Biochemist: The target is a DNA methylase N-4/N-6 domain-containing protein from Actinomycetes.

Its sequence is: MTDCFPQPFARRRPLISVWPTGQLDSHAQLAEGRYIPETAQDLDRMPPAVAAHAIATYTRPGDTVLDPDCGAGTVLTEALRSDRHAIGLTSQPRWWPVARANITAAKYDGATPDGMVLDHSPALAATRLAGMSGHLALILTALRPTASAHQSGRPGHVETESDAPVGRLQQALIECQPLLRSGGHIVVTVRPHRQRGRLLDLAGHAHEAARAAGLMPVDRCVALLAELRGDRLLVPASMAQRRSVARHERATGHPVTLPAHHDVLIFRAPDEAAAAAALRPPHLPQRPFAESQAAHGDVPGEAA

The starting minibinder is: MSEKERLAELARALRSGRVSAEEAIRRLMSILSGEPQDLSKETVKLLLHAFSSKDELIEYIERLARS

Backbone model:
Amino acid sequence: MTDCFPQPFARRRPLISVWPTGQLDSHAQLAEGRYIPETAQDLDRMPPAVAAHAIATYTRPGDTVLDPDCGAGTVLTEALRSDRHAIGLTSQPRWWPVARANITAAKYDGATPDGMVLDHSPALAATRLAGMSGHLALILTALRPTASAHQSGRPGHVETESDAPVGRLQQALIECQPLLRSGGHIVVTVRPHRQRGRLLDLAGHAHEAARAAGLMPVDRCVALLAELRGDRLLVPASMAQRRSVARHERATGHPVTLPAHHDVLIFRAPDEAAAAAALRPPHLPQRPFAESQAAHGDVPGEAA
Amino acid sequence: MSEKERLAELARALRSGRVSAEEAIRRLMSILSGEPQDLSKETVKLLLHAFSSKDELIEYIERLARS
């Protein structure tokens, strides 16, 4: 009994390491999922099909999924629409309302699980989420190289190594790992990334960051962004993307490929620590505004 | 005027009734994104329902203005 994966009673086929998550292009996935249009502005978002596949593989209905860097909330929304609870963190005020709106839309479509978005970084949210220690089934997040540019542009902000996307991921994994239950998974998606024509091995760096956080790698998959059609792989690339590839090829003097996949890195936390934490009942934080209001706003009116 | 100053003025306008909650959502999203946003009526309704009340929206904007 050492298998930590979900029981396969509902599955007729083995899990495979290439996910067919590109049958609809990015815009069609958002439209079909009834996402608000502003979701498309989250350029680092996990595609809904990729999120849905990971959630179905590593959780059961009623489980709780955390995205510690949720952006527009595609992970959260896919969790709710598949009968899982969802917790999202974002430190960017731009994304909190978008993620909330997508959660609300899922509720309007009949989703019943609880969905929550906190406008905190993982480091600041540790106290707020302590009541969930040992209870999460899955931490699911995309590495977000673009999001760091917004923070680094703030007045008075000094860039540090922790502002780099991999450093932020490592910190999020350190802070959120204790929330996982025994047998829980961490799944990180990483898209190909080039800087000045050179490939940055962000998947390798994310793997090392997770190991540094004490996580055990257990699998690596590929999530397709291309449509499988017969014997063809159809990549939905814009003219701008094709021009960018050509520009990089000229800059480097080597062939450059169009991206057609995300890397999917799968990890587990050690079982003993998670089991001890799970003996305590789970406890979600109250909403920040309601909690603040309840603490201050109930007493003076009774004196009248 | 700065982002924080625009947020503070938006909160005051919403609290005083000079702008509706729907218009406040439109201005908020433009401020936070750094560019004009052309939100549909459906999107504005969803964003409004993300807040349990007008007071919650006001308090959210005020908190952003202070941070």
């Amino acid at each position: 009994m050492t298998d930590c994966f979900p029981q396969p009673f509902a599955r007729r086929r083995p899990l495979i390491s290439v996910w067919p998550t590109g049958q609809l292009d990015s815009h069609a996935q958002l439209a079909e999922g009834r996402y608000i249009p502003e979701t498309a502005q989250d350029l680092d978002r996990m595609p809904p099909a990729v999120a849905a596949h990971a959630i179905a593989t590593y959780t059961r209905p009623g489980d709780t999924v955390l995205d510690p860097d949720c952006g527009a909330g595609t992970v959260l929304t896919e969790a709710l629409r598949s009968d899982r609870h969802a917790i999202g963190l974002t430190s960017q005020p731009r994304w909190w309302p978008v993620a909330r709106a997508n959660i609300t839309a899922a509720k309007y479509d009949g989703a019943t699980p609880d969905g929550m978005v906190l406008d905190h970084s993982p480091a600041l949210a540790a106290t707020r989420l302590a009541g969930m220690s040992g209870h999460l089934a899955l931490i699911l997040t995309a590495l977000r190289p673009t999001a760091s540019a917004h923070q680094s542009g703030r007045p008075g902000h000094v860039e540090t190594e922790s502002d780099a996307p991999v450093g932020r991921l490592q910190q999020a994994l350190i802070e959120c790992q204790p929330l996982l239950r025994s047998g829980g998974h961490i799944v990180v998606t990483v898209r190909p990334h080039r800087q000045r024509g050179r490939l940055l091995d962000l998947a390798g760096h994310a793997h090392e960051a997770a190991r540094a956080a004490g996580l055990m790698p257990v699998d690596r998959c590929v999530a397709l962004l291309a449509e499988l059609r017969g014997d063809r792989l159809l990549v939905p690339a814009s003219m701008a993307q094709r021009r960018s590839v050509a520009r990089h090829e000229r800059a480097t003097g080597h062939p450059v490929t169009l991206p057609a996949h995300h890397d999917v890195l799968i990890f587990r936390a050690p079982d003993e620590a998670a089991a001890a934490a799970a003996l305590r009942p789970p406890h979600l934080p109250q909403r920040p505004f309601a909690e603040s209001q309840a603490a201050h706003g109930d007493v003076p009116g009774e004196a009248a | 005027m700065s982002e924080k100053e625009r947020l503070a003025e938006l909160a005051r306008a919403l609290r005083s009734g000079r702008v509706s909650a729907e218009e406040a959502i439109r201005r908020l999203m433009s401020i936070l994104s750094g560019e004009p946003q052309d939100l549909s009526k459906e999107t504005v309704k969803l964003l409004l329902h993300a807040f349990s009340s007008k007071d919650e929206l006001i308090e959210y904007i005020e908190r952003l203005a202070r941070s």

Structural biologist: All the structures and outcomes here are computed predictions, not experimental measurements.

Biochemist: Is the combined effect of L46A, E56D and R63K on predicted affinity positive, negative, or null?

Structural biologist: Strongly negative. The binder's Leu46 lies against the target's Ala101, Thr104, Ala105 and Tyr108, whereas alanine reaches only Ala101. The other mutations keep their charges but shorten the side chains, and the salt bridges to target Arg287 and Asp119 disappear as the binder shifts. Any of these losses could contribute.

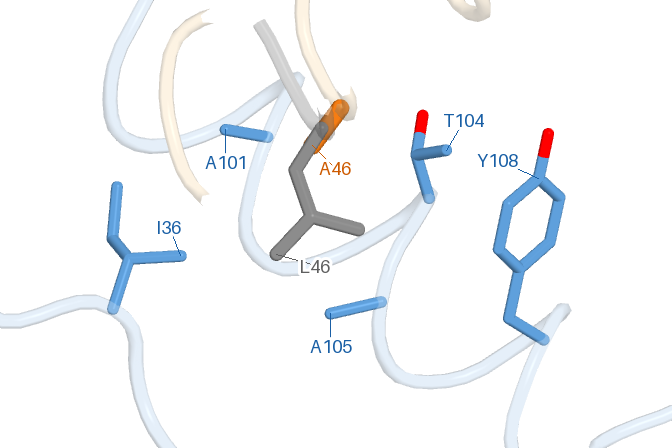
L46A beside target Ala101, Thr104, Ala105 and Tyr108, with the old side chain gray, the new one orange and target residues blue. These views use one predicted model apiece and draw its polar contacts as dashes; the discussion ignores those that don't recur across predictions.

Biochemist: Is Y60M predicted to be harmful or helpful?

Structural biologist: Very harmful, apparently. Tyr60, in the binder's fourth helix, rests against target Trp96 and Phe289. Methionine keeps only Phe289, and the binder moves. A flexible chain may be a poor substitute for a broad ring against tryptophan.

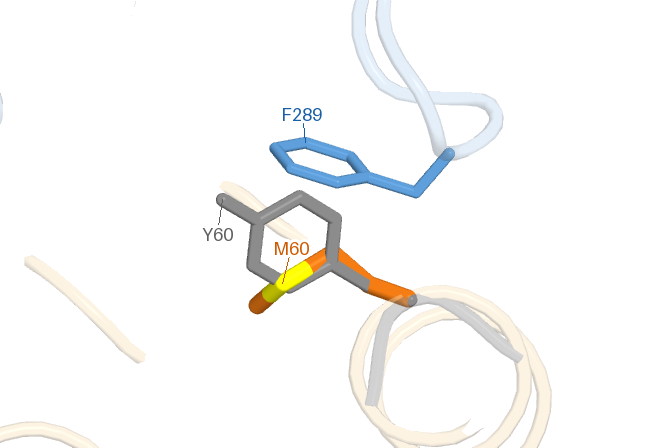
Y60M near target Phe289, with the old binder overlaid on the new pose.

Biochemist: Is the mutant with L39F, F51N and E59I a predicted improvement over the running best?

Structural biologist: No, it's a big step backward. In the starting binder, the loop residues Leu39 and Phe51 meet target Glu38 and Trp96 respectively, while Glu59 grazes target Phe289. The mutant cannot be placed reliably. Putting a small polar amide beside Trp96 is a plausible cost, but that change isn't isolated.

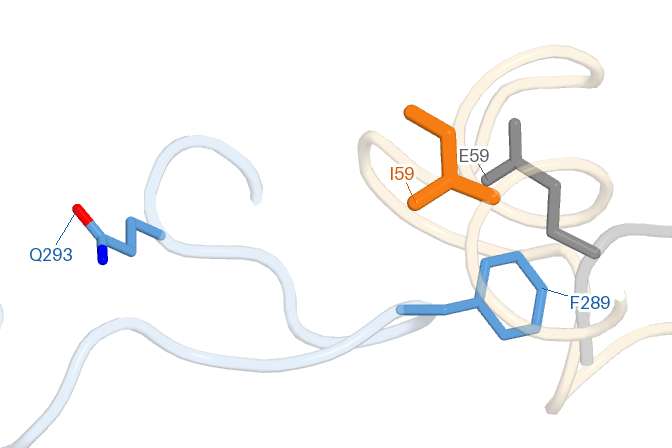
E59I with target Phe289 and Gln293.

Biochemist: Is the mutant with S52I, E56Y and L64F expected to be a stronger binder than the running best?

Structural biologist: No, weaker. Binder position 52 loses a glancing contact with target Arg287, and position 56 gives up its salt bridge to that arginine and now only brushes target Phe289. Binder Phe64 meets target Pro93, as leucine does. The binder shifts, bringing its Phe51 and Tyr60 against target Pro97, which apparently doesn't compensate.

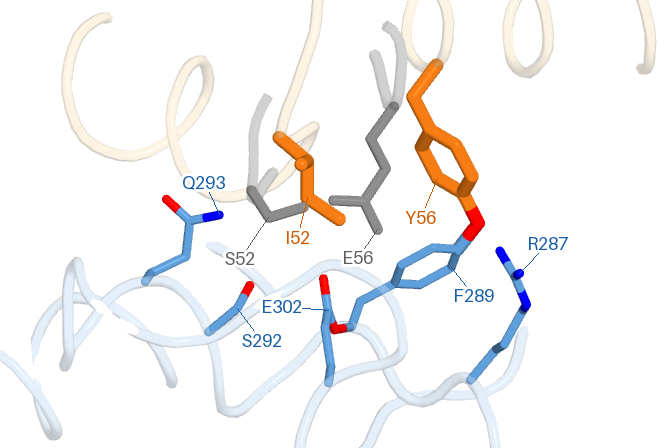
E56Y and S52I with target residues including Arg287 and Phe289.

Biochemist: Assuming a mutant with S33I, A50V and F51Q were built, would it beat the running best?

Structural biologist: Probably not; it is predicted to fall far short, with no dependable binding position. Originally, binder Ser33 touches target Arg94, binder Phe51 touches target Trp96, and binder Ala50 sits against target Arg100 with a backbone hydrogen bond. Valine might crowd that close approach, or the ring may be missed.

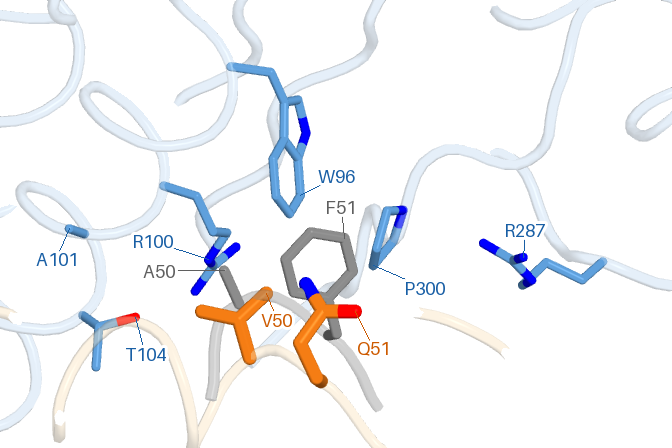
A50V and F51Q with target residues including Trp96 and Arg100.

Biochemist: Is the effect of S33D, Q37T and R63V on modelled affinity positive, negative, or null?

Structural biologist: Negative, by a wide margin. These replace the binder residues that touch target Arg94, hydrogen-bond to target Gln41 and pair with target Asp119. Threonine has less reach than glutamine and valine has no charge, but the mutant's placement is too uncertain to show which matters.

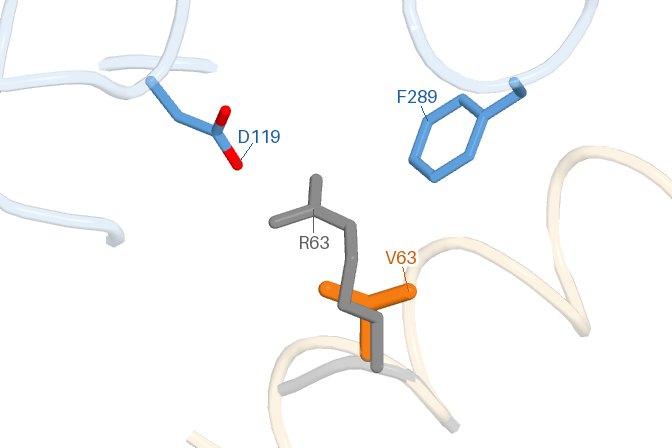
R63V near target Asp119 and Phe289, with the mutant overlaid on the earlier pose.

Biochemist: Is R63L alone harmful or helpful in the predictions?

Structural biologist: Very harmful, apparently. Arg63, in the binder's fourth helix, forms the salt bridge with target Asp119. Leucine cannot pair with a carboxylate, and no convincing complex emerges. Since this is the only mutation, it suggests that the arginine helps hold the binder in place.

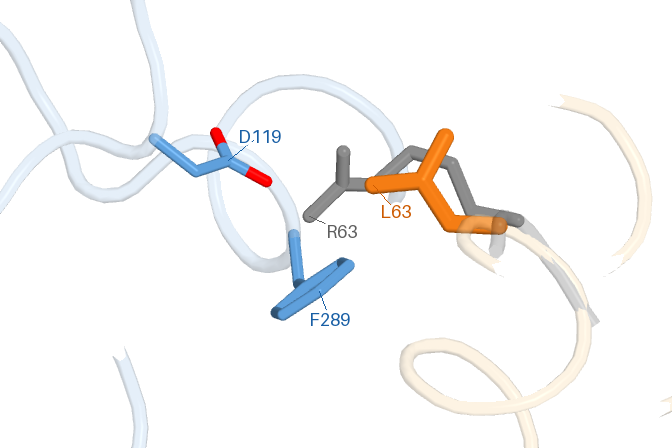
R63L near target Asp119 and Phe289, superimposed on the earlier pose.

Biochemist: Is F51L an improvement over the running best in predicted binding?

Structural biologist: No, it's a long step backward. Binder Phe51 leans on target Trp96, while leucine finds no lasting partner. The binder also shifts, losing its hydrogen bonds to target Gln41 and Tyr108 and its Ala50 packing against target Arg100. The ring therefore seems to position the wider interface.

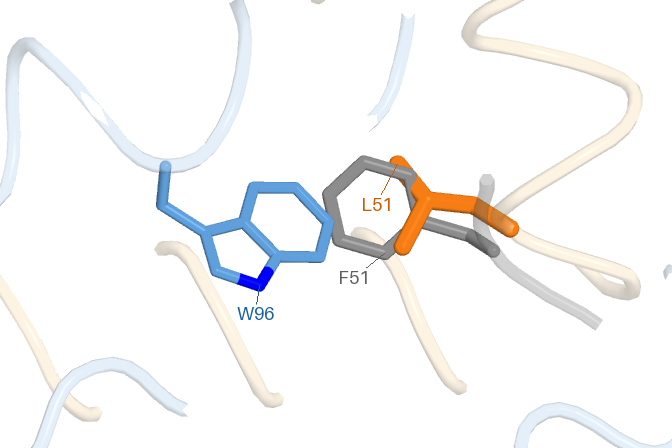
F51L beside target Trp96, with the old binder overlaid on the new pose.

Biochemist: Is the Y60N mutant modelled as a stronger binder than the running best?

Structural biologist: No, much weaker, and its position on the target is uncertain. Asparagine is small and polar, so it probably cannot replace tyrosine's packing against target Trp96 and Phe289. Together with the methionine result, this suggests that binder position 60 needs a large ring.

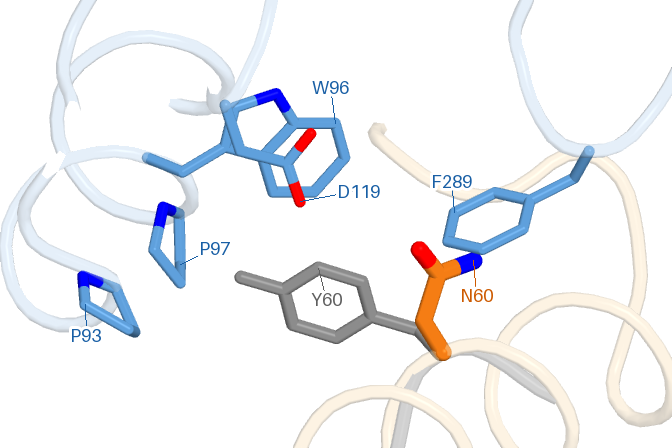
Y60N on the earlier pose, near target Trp96, Pro97 and Phe289.

Biochemist: If L47Y were built, would it be expected to beat the running best?

Structural biologist: Most likely, yes; predicted binding improves. Leu47, in the binder's third helix, touches target Pro97 and Ala101. Tyrosine keeps those and extends to target Ile36 and Val98, probably covering this nonpolar patch more fully. As the binder resettles, its Phe51 gains target Pro97 and its Thr43 leaves Ile36. This mutant becomes the running best.

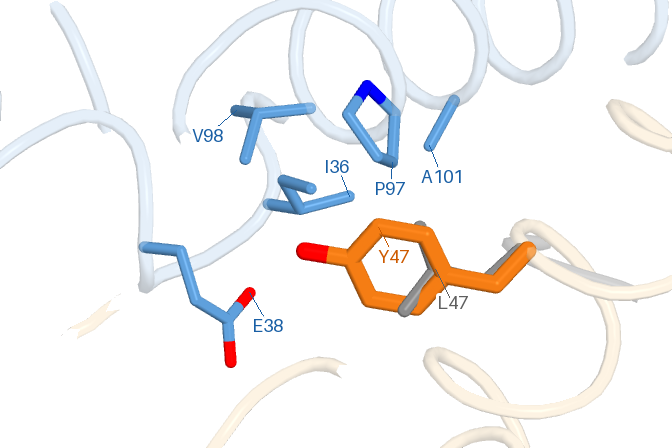
L47Y among target Ile36, Glu38, Pro97, Val98 and Ala101.

Biochemist: With L47Y carried forward, is the effect of L32V on computed affinity positive, negative, or null?

Structural biologist: Negative. Leu32, in the binder's second helix, contacts target Pro93 and Arg94, and so does valine, so the contacts don't explain the drop. The shorter, beta-branched side chain may fit less snugly or suit the helix less well.

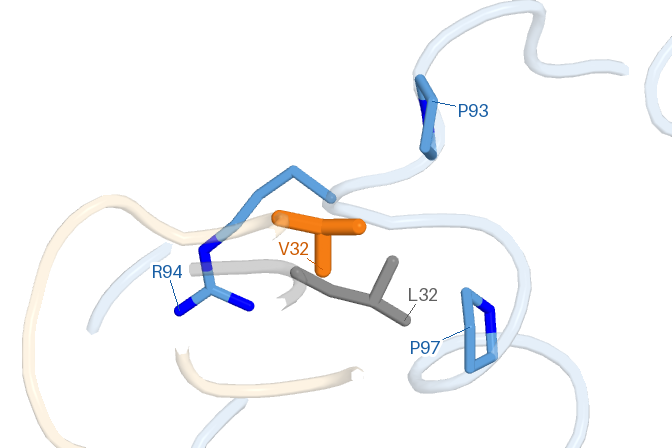
L32V with target Pro93, Arg94 and Pro97.

Biochemist: Is Q37M expected to be harmful or helpful?

Structural biologist: Harmful, apparently, and severely so. Gln37, in a binder loop, hydrogen-bonds to target Gln41. Methionine instead lies against target Glu38, and the binder moves. It is similar in size but lacks the amide, so the polar interaction seems to be what counts.

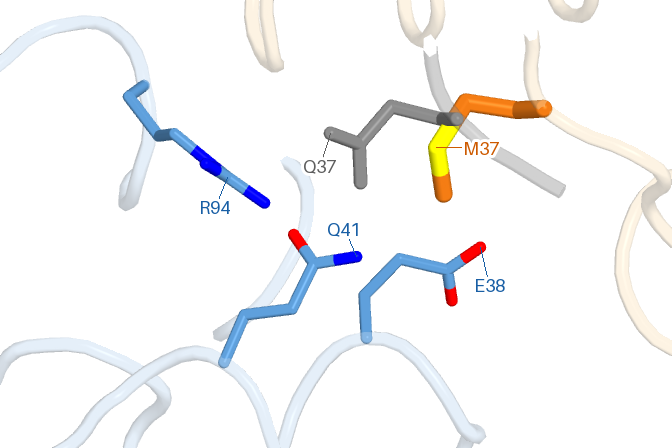
Q37M with target Glu38, Gln41 and Arg94.

Biochemist: Is the mutant with M29L, S52G and Y60F a predicted improvement over the running best?

Structural biologist: No, it's a major step backward. Binder Leu29 still meets target Pro97, and binder Phe60 keeps tyrosine's current partners, target Trp96 and Pro97. Binder position 52 loses only a faint touch on target Arg100. These contacts explain little; a looser loop, altered packing or the missing hydroxyl could each contribute.

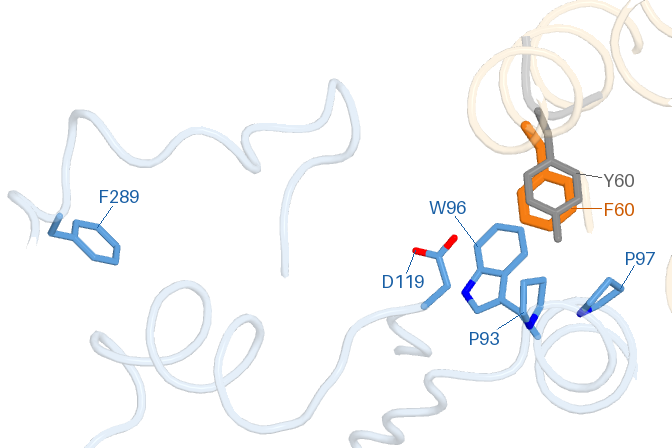
Y60F with target residues including Trp96, Pro97 and Asp119.

Biochemist: Is the Y47S mutant predicted to bind more strongly than the running best?

Structural biologist: No, far more weakly. Serine keeps target Pro97 but loses Ile36, Val98 and Ala101. The binder shifts, gaining hydrogen bonds to target Glu38 and returning its Thr43 to Ile36, while losing its backbone bond to target Arg100 and some packing elsewhere. With serine below tyrosine, as leucine is, coverage of this patch seems important.

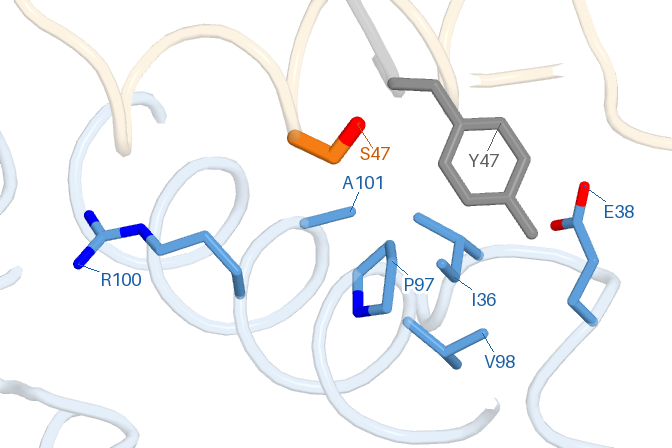
Y47S with target residues including Ile36, Pro97, Val98 and Ala101.

Biochemist: Assuming a mutant with M29A, L32F and R63F were built, would it beat the running best?

Structural biologist: Probably not; its predicted binding falls far short, with no trustworthy placement. In the running best, Met29 and Leu32 cover the target's Pro97, Pro93 and Arg94, and binder Arg63 pairs with target Asp119 and touches Phe289. Losing that charge fits the R63L result, though the other mutations may also hurt.

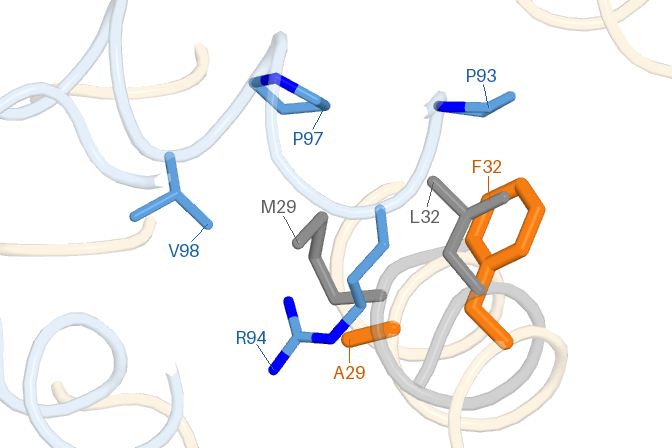
L32F and M29A on the earlier pose, near target Pro93, Arg94, Pro97 and Val98.

Biochemist: Is the effect of L64F alone on predicted affinity positive, negative, or null?

Structural biologist: Negative. Either side chain, projecting from the binder's fourth helix, touches target Pro93, so the contacts offer no clear reason. The binder does shift, perhaps to make room for the ring.

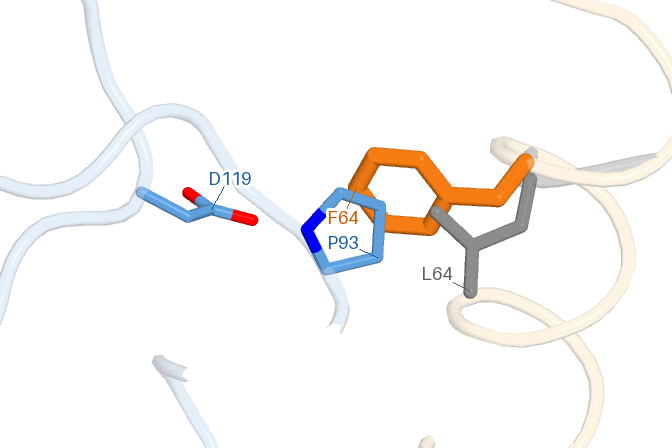
L64F near target Pro93 and Asp119, with the old binder overlaid on the new pose.

Biochemist: Are S33M, H49L and Y60W together predicted to be harmful or helpful?

Structural biologist: Helpful, apparently, and all are kept. Binder Met33 extends beyond serine's partner, target Arg94, to Glu38 and Trp95. Binder Leu49 gives up histidine's hydrogen bond to target Tyr108 but lies against both that ring and Thr104. Binder Trp60 keeps target Trp96 and Pro97 and adds a hydrogen bond to Asp119, presumably through its indole NH. The binder shifts, its Leu32 leaving target Pro93 and its Phe51 leaving Pro97. No single mutation can take the credit.

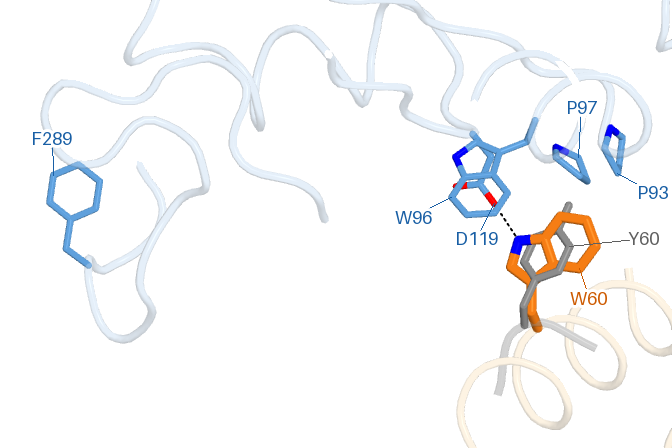
Y60W with target residues including Trp96, Pro97 and Asp119.

Biochemist: Which design comes out best overall?

Structural biologist: The one carrying S33M, L47Y, H49L and Y60W. It is predicted to bind far better than the start, with a confidently modelled interface in which its Tyr47 also hydrogen-bonds to target Glu38.

Its sequence is: MSEKERLAELARALRSGRVSAEEAIRRLMSILMGEPQDLSKETVKLYLLAFSSKDELIEWIERLARS

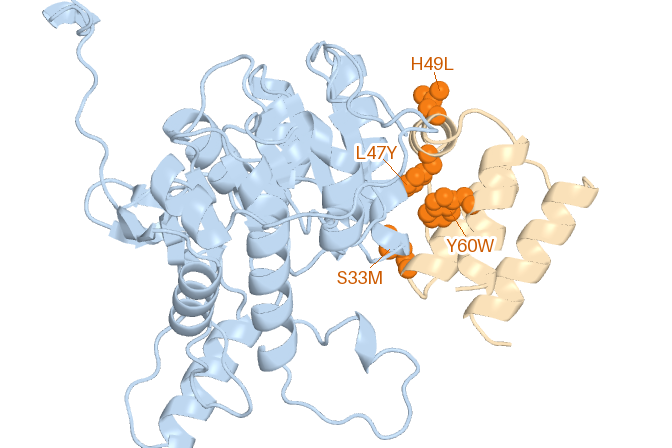
The whole final complex, with the target pale blue, the binder pale orange and the side chains changed by S33M, L47Y, H49L and Y60W as orange spheres.

Biochemist: So what does this target want from a binder?

Structural biologist: The predictions favor broad packing along the target's helical stretch from Pro93 to Tyr108, especially by aromatic side chains. On the binder, that means tyrosine at 47 over target Ile36, Pro97, Val98 and Ala101, phenylalanine at 51 against target Trp96, and a large ring at 60, where tryptophan can also bond to target Asp119. They also favor polar anchors on the binder: Gln37 for target Gln41 and Arg63 for target Asp119.

Leucine is preferred to valine at binder position 32 and to phenylalanine at 64. The binder's Met29, Met33, Leu46 and Leu49 add nonpolar packing, though the evidence for them comes only from combined mutations. The predictions argue against shrinking the rings at 47, 51 and 60, or trading the amide at 37 or the charge at 63 for a nonpolar side chain.